# Lab notebook: an antibody Fv against a DUF2190 family protein

One leucine of the target met three different side chains of the antibody's light chain, on a surface otherwise rich in small residues and aspartates. The target was a DUF2190 family protein from *Candidatus* Pacearchaeota archaeon, and the binder was an antibody Fv. Everything below was computed, structures and rankings alike, from a model's judgement of the interface; nothing was measured.

Target: MSTPFNPTLVVTRKCNADLSSSDWLLVSCVGDDDIEVAGTTSTATGDLCIGALTNDVADGSSTEVYVPVQMGGMIKVLVGTGGITAGDLAMADDDGTAIDVATGKYAFGIALETHAAGDVGAFLFAPSYYEEG

Starting design: VH: EVQLQESGPSLVKPSQTLSLTCSVTGDSVSSDGWSWIRKFPGNKLEYMGYIKSSGEIGYHPSLKSRISITRDTSKNQHYLQLSSVTTEDTATYYCANEERGYWGEGTLVTVSA VL: DIVLTQSPATLSVTPGDSVSLSCRASQSVNRGLHWYQQKSHESPRLLIKYISFLASGIPSRFSGSGSGTDFTLSINSVETEDFGMYFCQQLYGWPLTFGGGTKLEIK

Backbone model:
């Protein structure tokens, strides 16, 4: 019996908002069994994330929908402005895209590859608090 | 609220150096990234260059020999210098953090003998 | 450089019409495509990020679509404040570049 080389943990999460246009964006919890794209409520960078949406997000016409979230292992995330370099820590931008981490912010993970803005990039999902300085 | 304001001369003679200042309020110039973008007569936009929070700088290749972008953390300002200007450099110059939707009002710089 | 070609150059419409503006890239930019609006004597205003994500404060009558090299900005039921210039910008390749713009004007 073999195991997957790079397992990705995907868990369905309940959401009460339309996330059908949010493929590959980072998400945060916003209450009991509810999620939003990172930065939606805070309007800030570096939110604590629980993972990223996949490319198969449910129809946005319904409330109380369950959507797939990549919550562990290697995850795919839309890379934001400025790109990302392999090996760098990454945080959520205020739009749920992945950008270079800043001091005093939560990182969601580590870039596994160098990517330009607009790529869907591979990251190791490993939430942490970044305090370099 | 983040605000950006360009300042500098509105008229520069050919072969001189264009120097512009962007004053930032509501954010630290060292904790975010900042760009210079210009709009030529005829509505053409050009991304001139940037400075990231890390201090990393990037310049448009066609400007690389004559452009300098710097910042001063103590004054909370960042700067554009463009040397050896010609009439082709006449444009409205914006400082921006365009990815966050922050733009200065823009300043028209005319290069004329 | 990645060239962005916008069409049409000018689009004349009556308020209430729905319109689509085209942006074509000389090579794939994946999802690295933003849209800006610029009215006379104003700074550019970010409308759409990464093909289809509305920027903060932008009305839902604006939407974006496309992939790779072909992109569309749609305005459902144009309002009088929507007239002005529209630019696409690619963020994928250096140098970052803008399209030549589409002027949306009242018929």
């Amino acid at each position: 019996m073999s195991t997957p080389f790079n397992p990705t943990l995907v868990v369905t999460r309940k959401c009460n908002a339309d996330l059908s246009s949010s493929d590959w964006l980072l998400v945060s919890c916003v209450g009991d069994d509810d999620i939003e794209v990172a930065g939606t409520t805070s309007t800030a960078t570096g939110d604590l994330c629980i993972g990223a949406l996949t490319n198969d997000v449910a129809d946005g016409s319904s409330t109380e929908v369950y959507v797939p979230v990549q919550m562990g292992g290697m995850i795919k995330v839309l890379v934001g402005t400025g790109g990302i370099t392999a090996g760098d820590l990454a945080m959520a931008d205020d739009d749920g895209t992945a950008i270079d981490v800043a001091t005093g912010k939560y990182a969601f993970g580590i870039a596994l590859e160098t990517h330009a803005a607009g790529d869907v990039g591979a990251f190791l999902f490993a939430p942490s608090y970044y305090e370099e300085g | 609220e983040v605000q950006l304001q360009e300042s500098g001369p509105s008229l520069v003679k050919p072969s001189q150096t264009l120097s512009l200042t962007c004053s930032v309020t509501g954010d630290s110039v060292s904790s975010d990234g900042w760009s210079w973008i210009r709009k030529f007569p005829g509505n053409k936009l050009e991304y001139m260059g940037y400075i990231k929070s890390s201090g990393e700088i990037g310049y448009h290749p066609s400007l690389k020999s004559r452009i300098s972008i710097t910042r001063d953390t103590s004054k909370n300002q960042h700067y554009l210098q463009l040397s050896s200007v010609t009439t082709e450099d006449t444009a409205t110059y914006y400082c921006a953090n365009e990815e966050r939707g922050y733009w200065g009002e823009g300043t028209l710089v005319t290069v004329s003998a | 450089d990645i060239v962005l070609t916008q069409s049409p150059a000018t689009l004349s419409v009556t308020p209430g019409d729905s319109v689509s503006l085209s942006c074509r890239a000389s090579q794939s930019v994946n999802r690295g495509l933003h849209w800006y609006q610029q009215k006379s004597h104003e700074s550019p205003r970010l409308l759409i990020k990464y093909i289809s994500f509305l920027a903060s404060g932008i009305p839902s009558r604006f939407s974006g679509s496309g992939s790779g090299t072909d992109f569309t900005l749609s305005i459902n039921s144009v309002e009088t404040e929507d007239f002005g210039m529209y630019f696409c910008q690619q963020l994928y390749g250096w140098p970052l570049t803008f399209g030549g713009g589409t002027k949306l004007e009242i018929k």

Numbering runs sequentially along each chain. The leucine was target L78, touched by light R31, Y50 and F53. Nearby, light N30 hydrogen-bonded to target D119, and light Y92 packed on target A116. Light K49 paired with target D95 and heavy R100 with target D93, while heavy E99 lay against target T81.

## Heavy R100→E with light Y50→G

Heavy R100, in CDR-H3, formed a salt bridge with target D93. Light Y50, in CDR-L2, packed on target L78, G80 and T97 and hydrogen-bonded to T81. The double mutant ranked far lower, so the starting design remained the current lead. The model found no trustworthy placement for either new residue. A likely reason is that glutamate put a negative charge where arginine had answered an aspartate, while glycine removed the whole tyrosine side chain; the two effects cannot be separated.

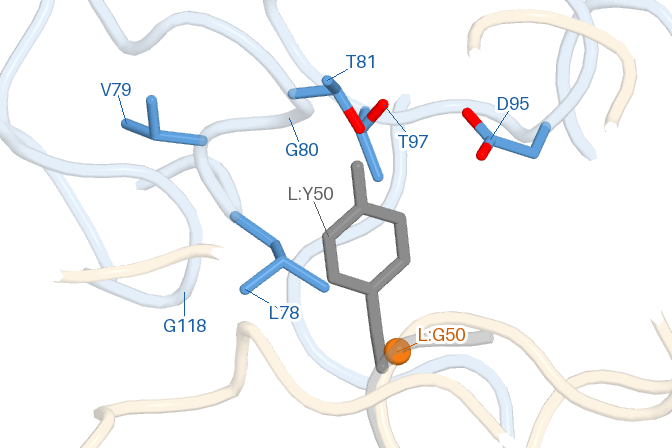
Light Y50→G, with the old side chain in gray, the new residue in orange and target residues including L78, G80, T81 and T97 in blue, laid onto the earlier design's pose. These views use one predicted model apiece and draw its polar contacts as dashes; the text goes by what most predictions agree on, which may be fewer bonds.

## Light Y92→M

Light Y92, in CDR-L3, packed on target A116. Its replacement by methionine was predicted to be severely damaging, and the starting design was kept. M92 had no reliable position in the model. Methionine is greasy and flexible but lacks the aromatic ring and hydroxyl of tyrosine, which may be what the site missed.

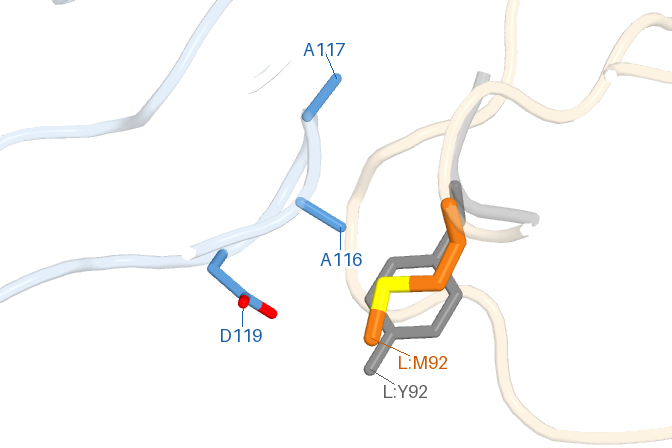
Light Y92→M beside target A116, A117 and D119.

## Light V29→L with light G32→S

Both residues belong to CDR-L1 and only grazed the target, V29 at A117 and G32 at A117 and G118. Predicted binding was greatly reduced, and the starting design still led. Neither new side chain was placed with confidence. Both replacements added bulk, so crowding is a reasonable inference, though the pair does not show which one mattered.

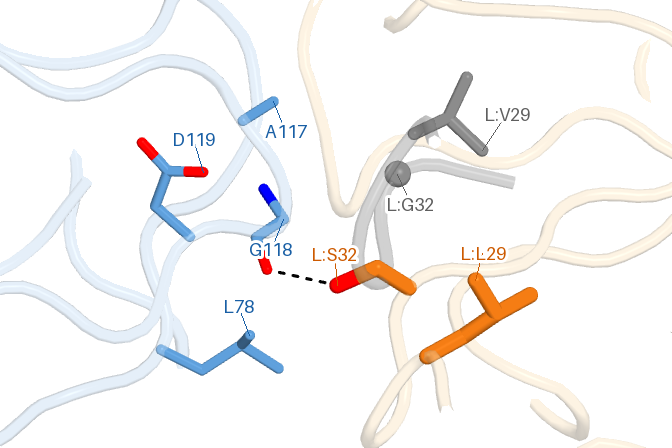
Light G32→S and V29→L near target L78, A117, G118 and D119.

## Light R31→L with light Y50→I

Light R31, in CDR-L1, packed on target L78 and G118 and shared a backbone-to-backbone hydrogen bond with G118. Y50 held the contacts described earlier. This mutant, too, was predicted to bind far more weakly, leaving the lead unchanged, and the model gave no dependable pose for L31 or I50. Both replacements are greasy and cannot offer the polar groups of arginine and tyrosine, a plausible but unseparated cause.

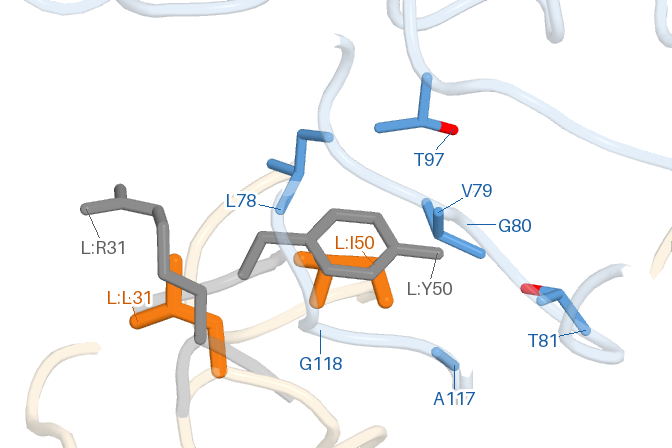
Light Y50→I and R31→L around target L78, G80, T81 and G118.

## Light Y92→G

Here Y92, still packed on target A116 in the current lead, was cut back to glycine. The mutant ranked lower, a plain predicted loss, and was not carried forward. G92 only brushed target A116 and A117. Heavy K52 gained contacts with target G82, including a hydrogen bond to its backbone, and light Y50 reached G118. These gains evidently did not make up for the missing aromatic side chain.

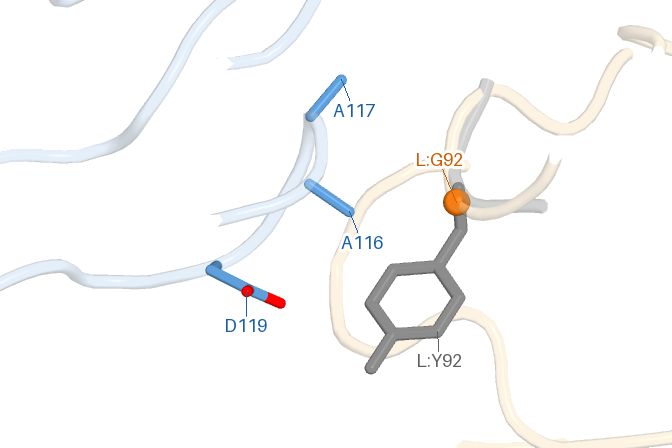
Light Y92→G beside target A116, A117 and D119.

## Light N30→S with light F53→K

Light N30, in CDR-L1, hydrogen-bonded to target D119. Light F53, in CDR-L2, packed on target S21, S22, L25 and L78. The double mutant ranked higher and became the current lead. S30 kept the hydrogen bond to D119 and also packed on G118, while K53 exchanged the phenylalanine's packing for a hydrogen bond to S22. A polar, charged side chain may suit the serines there better than an aromatic one, but the gain belongs to the pair.

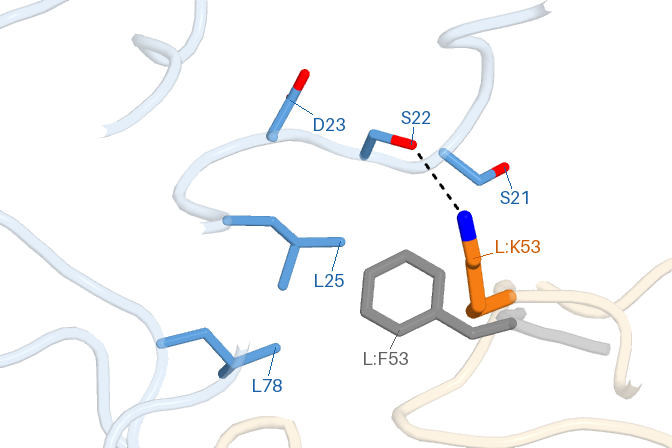
Light F53→K facing target S21, S22, D23, L25 and L78.

## Light S52→N

In the new lead, light S52, in CDR-L2, used its backbone to hydrogen-bond to target S21. Replacement by asparagine was predicted to be advantageous, and this mutant took over as the current lead. N52 itself made only a slight contact with S21. The visible change was next door: light K53 moved from S22 to the backbone of S21 and formed a salt bridge with target D23. That pairing of opposite charges is a likely source of the gain.

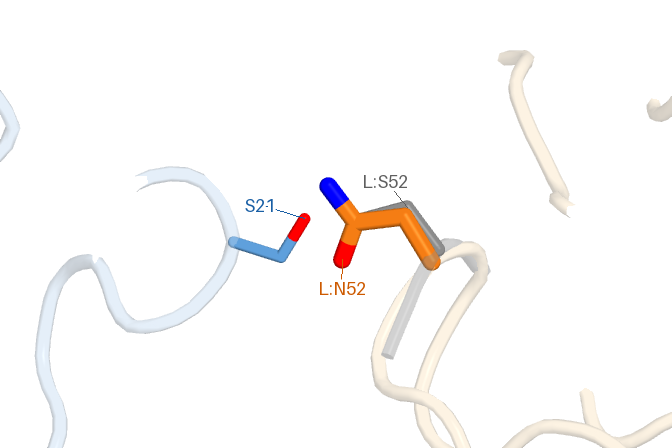
Light S52→N beside target S21.

## Heavy E99→H with light Y92→L

Heavy E99, in CDR-H3, packed on target T81, and light Y92 packed on A116. The double mutant ranked far lower, and the asparagine-bearing lead stayed in place. Yet H99 still packed on T81 and L92 on A116, so the listed contacts do not explain the size of the loss.

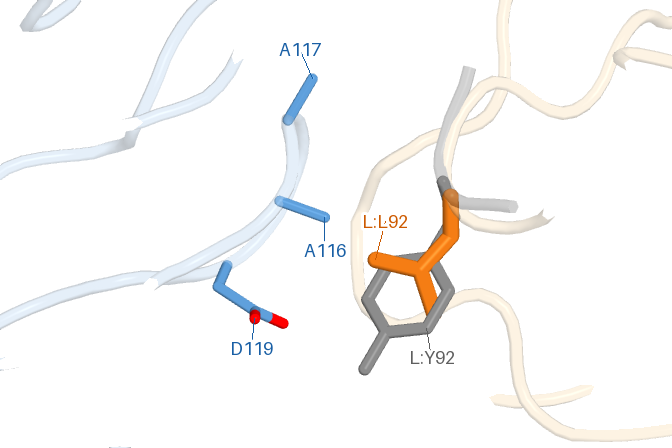
Light Y92→L beside target A116, A117 and D119.

## Light Y92→I

Tested alone, isoleucine replaced the tyrosine that packed on target A116. The mutant ranked lower, and the lead was retained. I92 packed on target G118 and D119 instead. Heavy K52 gained contacts with G82, but light R31 lost its packing on G118, and light Y50 lost both its packing on G80 and its hydrogen bond to the T81 backbone. Isoleucine has neither ring nor hydroxyl, which may have left its neighbors less well supported.

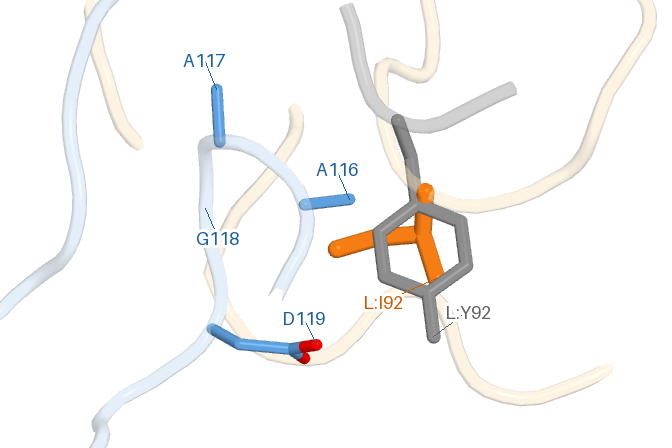
Light Y92→I near target A116, A117, G118 and D119.

## Light Y50→N with light Y92→D

In the current lead, Y50 packed on target L78, G80, T97 and G118 and hydrogen-bonded to the T81 backbone; Y92 packed on A116. Replacing both was predicted to be severely damaging, so neither change was kept. No convincing pose emerged for N50 or D92. Two aromatic rings had given way to small polar side chains, the probable reason, with the blame still shared.

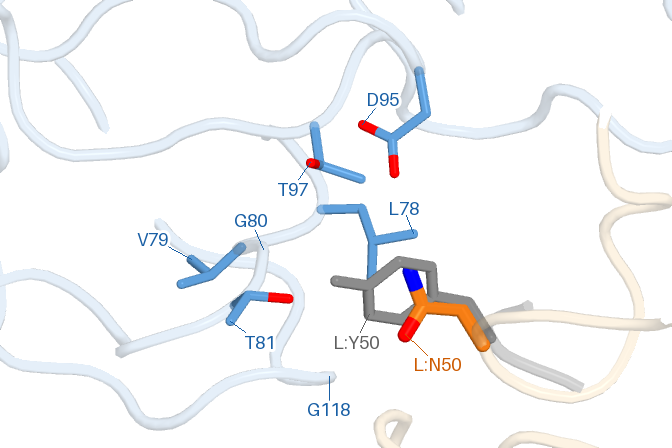
Light Y50→N, laid onto the earlier design's pose, with target L78, G80, T81, T97 and G118.

## Light Y50→Q with light K53→F

Y50 kept the contacts just described. K53 hydrogen-bonded to the backbone of target S21, paired with D23 and packed on L25 and L78. Predicted binding fell sharply, and the lead stood. Q50 and F53 could not be placed reliably. The mutant gave up an aromatic ring at one position and a positive charge near D23 at the other; either might account for the loss.

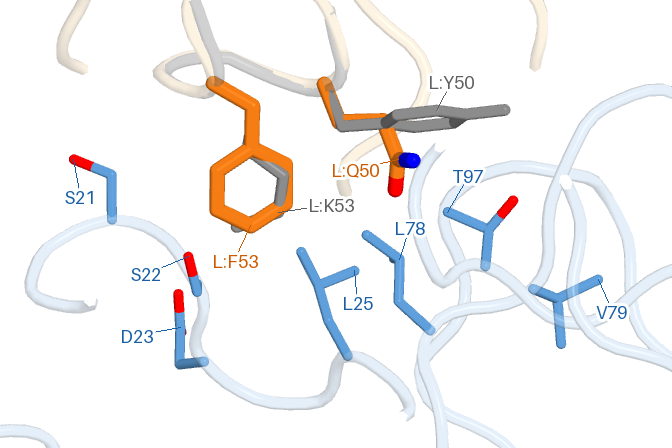
Light Y50→Q and K53→F, laid onto the earlier design's pose, with target S21, D23, L25, L78 and T97.

## Light G32→N

Light G32 made only faint contact with target A117 and G118. Asparagine alone in its place ranked far lower, and the current lead was unchanged. The model offered no secure position for N32. Since glycine has no side chain, the likeliest explanation is that this tight spot had little room for one.

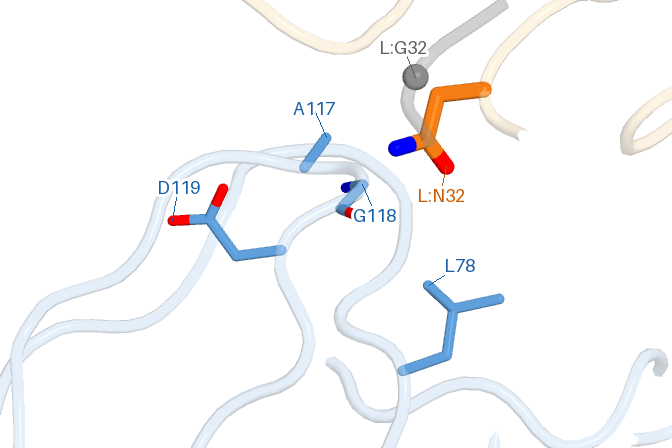
Light G32→N near target L78, A117, G118 and D119.

## Light S30→D with light R31→F

Light S30 hydrogen-bonded to target D119 and the G118 backbone. R31 paired with D23, packed on L78 and G118, and kept its backbone hydrogen bond to G118. The double mutant was predicted to bind more weakly, and the lead was kept. D30 brought a negative charge close to D119, while F31 retained the packing and backbone bond, added V120, and lost the salt bridge. Less favorable charge pairing is the simplest inference for the two together.

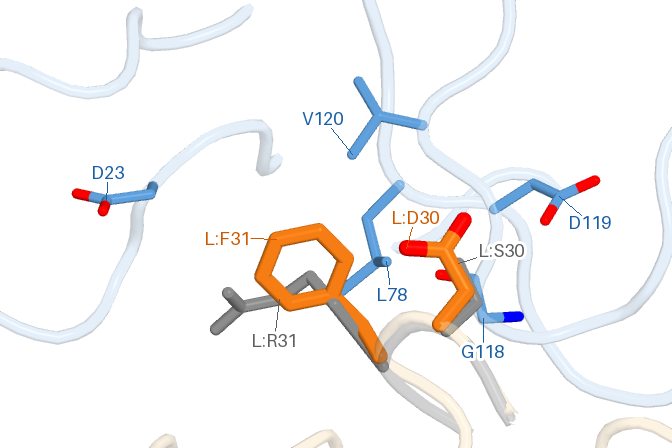
Light R31→F and S30→D around target D23, L78, G118, D119 and V120.

## Light G32→V with light K49→R

G32 again only skimmed A117 and G118. Light K49, a framework residue, packed on target D95 and formed a salt bridge with it. This pair ranked far lower and was dropped, with neither V32 nor R49 confidently posed. Arginine preserves the positive charge, so added bulk at G32 is the readier suspect, but K49→R was never tested alone.

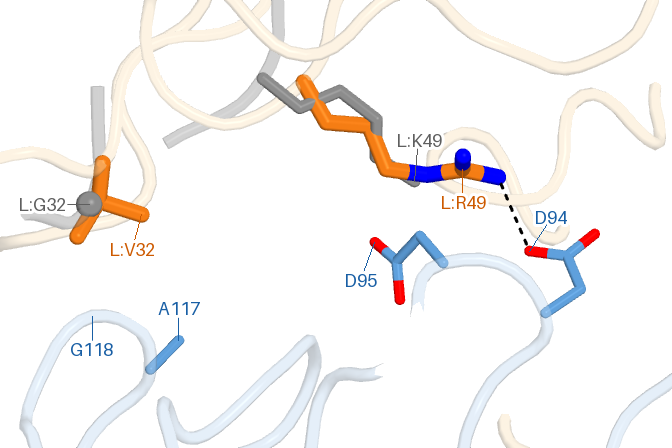
Light K49→R and G32→V near target D94, D95, A117 and G118.

## Heavy S53→Q with heavy E99→D

Heavy S53, in CDR-H2, had no steady contact with the target, and heavy E99 packed on T81. The double mutant ranked higher and became the current lead. Q53 hydrogen-bonded to the backbone of target D100 and packed on D100 and A102. D99 stayed on T81, though close to the like charges of D93 and D95. Heavy K52 gained contacts with G82, while heavy R100 lost its salt bridge with D93. The longer, polar glutamine's new reach is a plausible reason, but the two replacements were not separated.

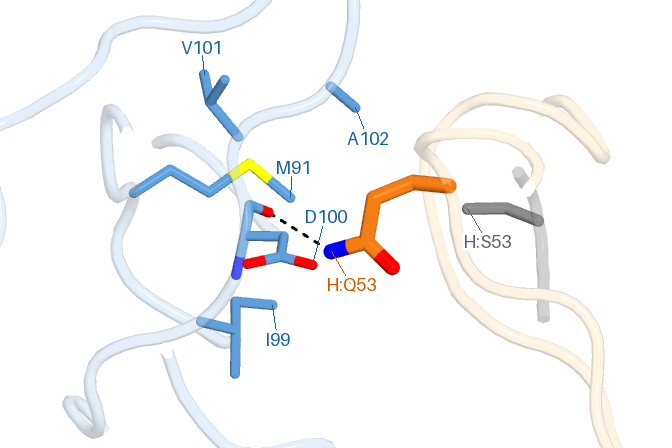
Heavy S53→Q facing target M91, I99, D100, V101 and A102.

## The final design

That last mutant was the overall best. It carried light N30→S, S52→N and F53→K and heavy S53→Q and E99→D, and was predicted to rank far higher than the starting design.

Final design: VH: EVQLQESGPSLVKPSQTLSLTCSVTGDSVSSDGWSWIRKFPGNKLEYMGYIKQSGEIGYHPSLKSRISITRDTSKNQHYLQLSSVTTEDTATYYCANEDRGYWGEGTLVTVSA VL: DIVLTQSPATLSVTPGDSVSLSCRASQSVSRGLHWYQQKSHESPRLLIKYINKLASGIPSRFSGSGSGTDFTLSINSVETEDFGMYFCQQLYGWPLTFGGGTKLEIK

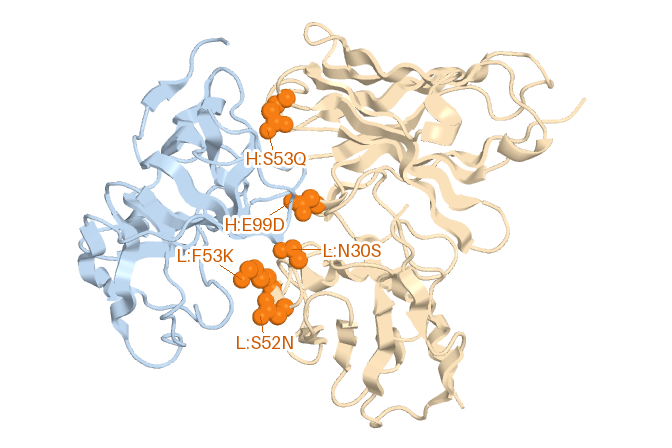
The whole final complex, with the target in pale blue, the binder in pale orange and the side chains that differ from the start as orange spheres.

## What this target wants from a binder

The predictions favor a light chain that keeps tyrosine at position 92: all five replacements ranked lower, three of them tested alone. Tyrosine at 50, lying across target L78, G80 and T97, also looks valuable, though every change there came with another. Light G32 should stay without a side chain; asparagine alone was severely damaging, and serine and valine failed in pairs.

Around target D23, D95 and D94, positive side chains fit the modelled charges: light R31 and K53 at D23, light K49 at D95, and heavy R100 at D94 in the final model. Lysine at light 53 arrived in an improved pair, and its salt bridge appeared with the favorable S52→N. Serine at light 30 sits well beside D119, where aspartate, tested with a second change, did not help.

On the heavy chain, a polar side chain long enough to reach target D100, such as Q53, is favored with some doubt. Extra negative charge near the aspartates is a sensible thing to avoid, but not an absolute rule: the final design still holds heavy D32, E56 and D99 close to like charges. Those positions remain open questions.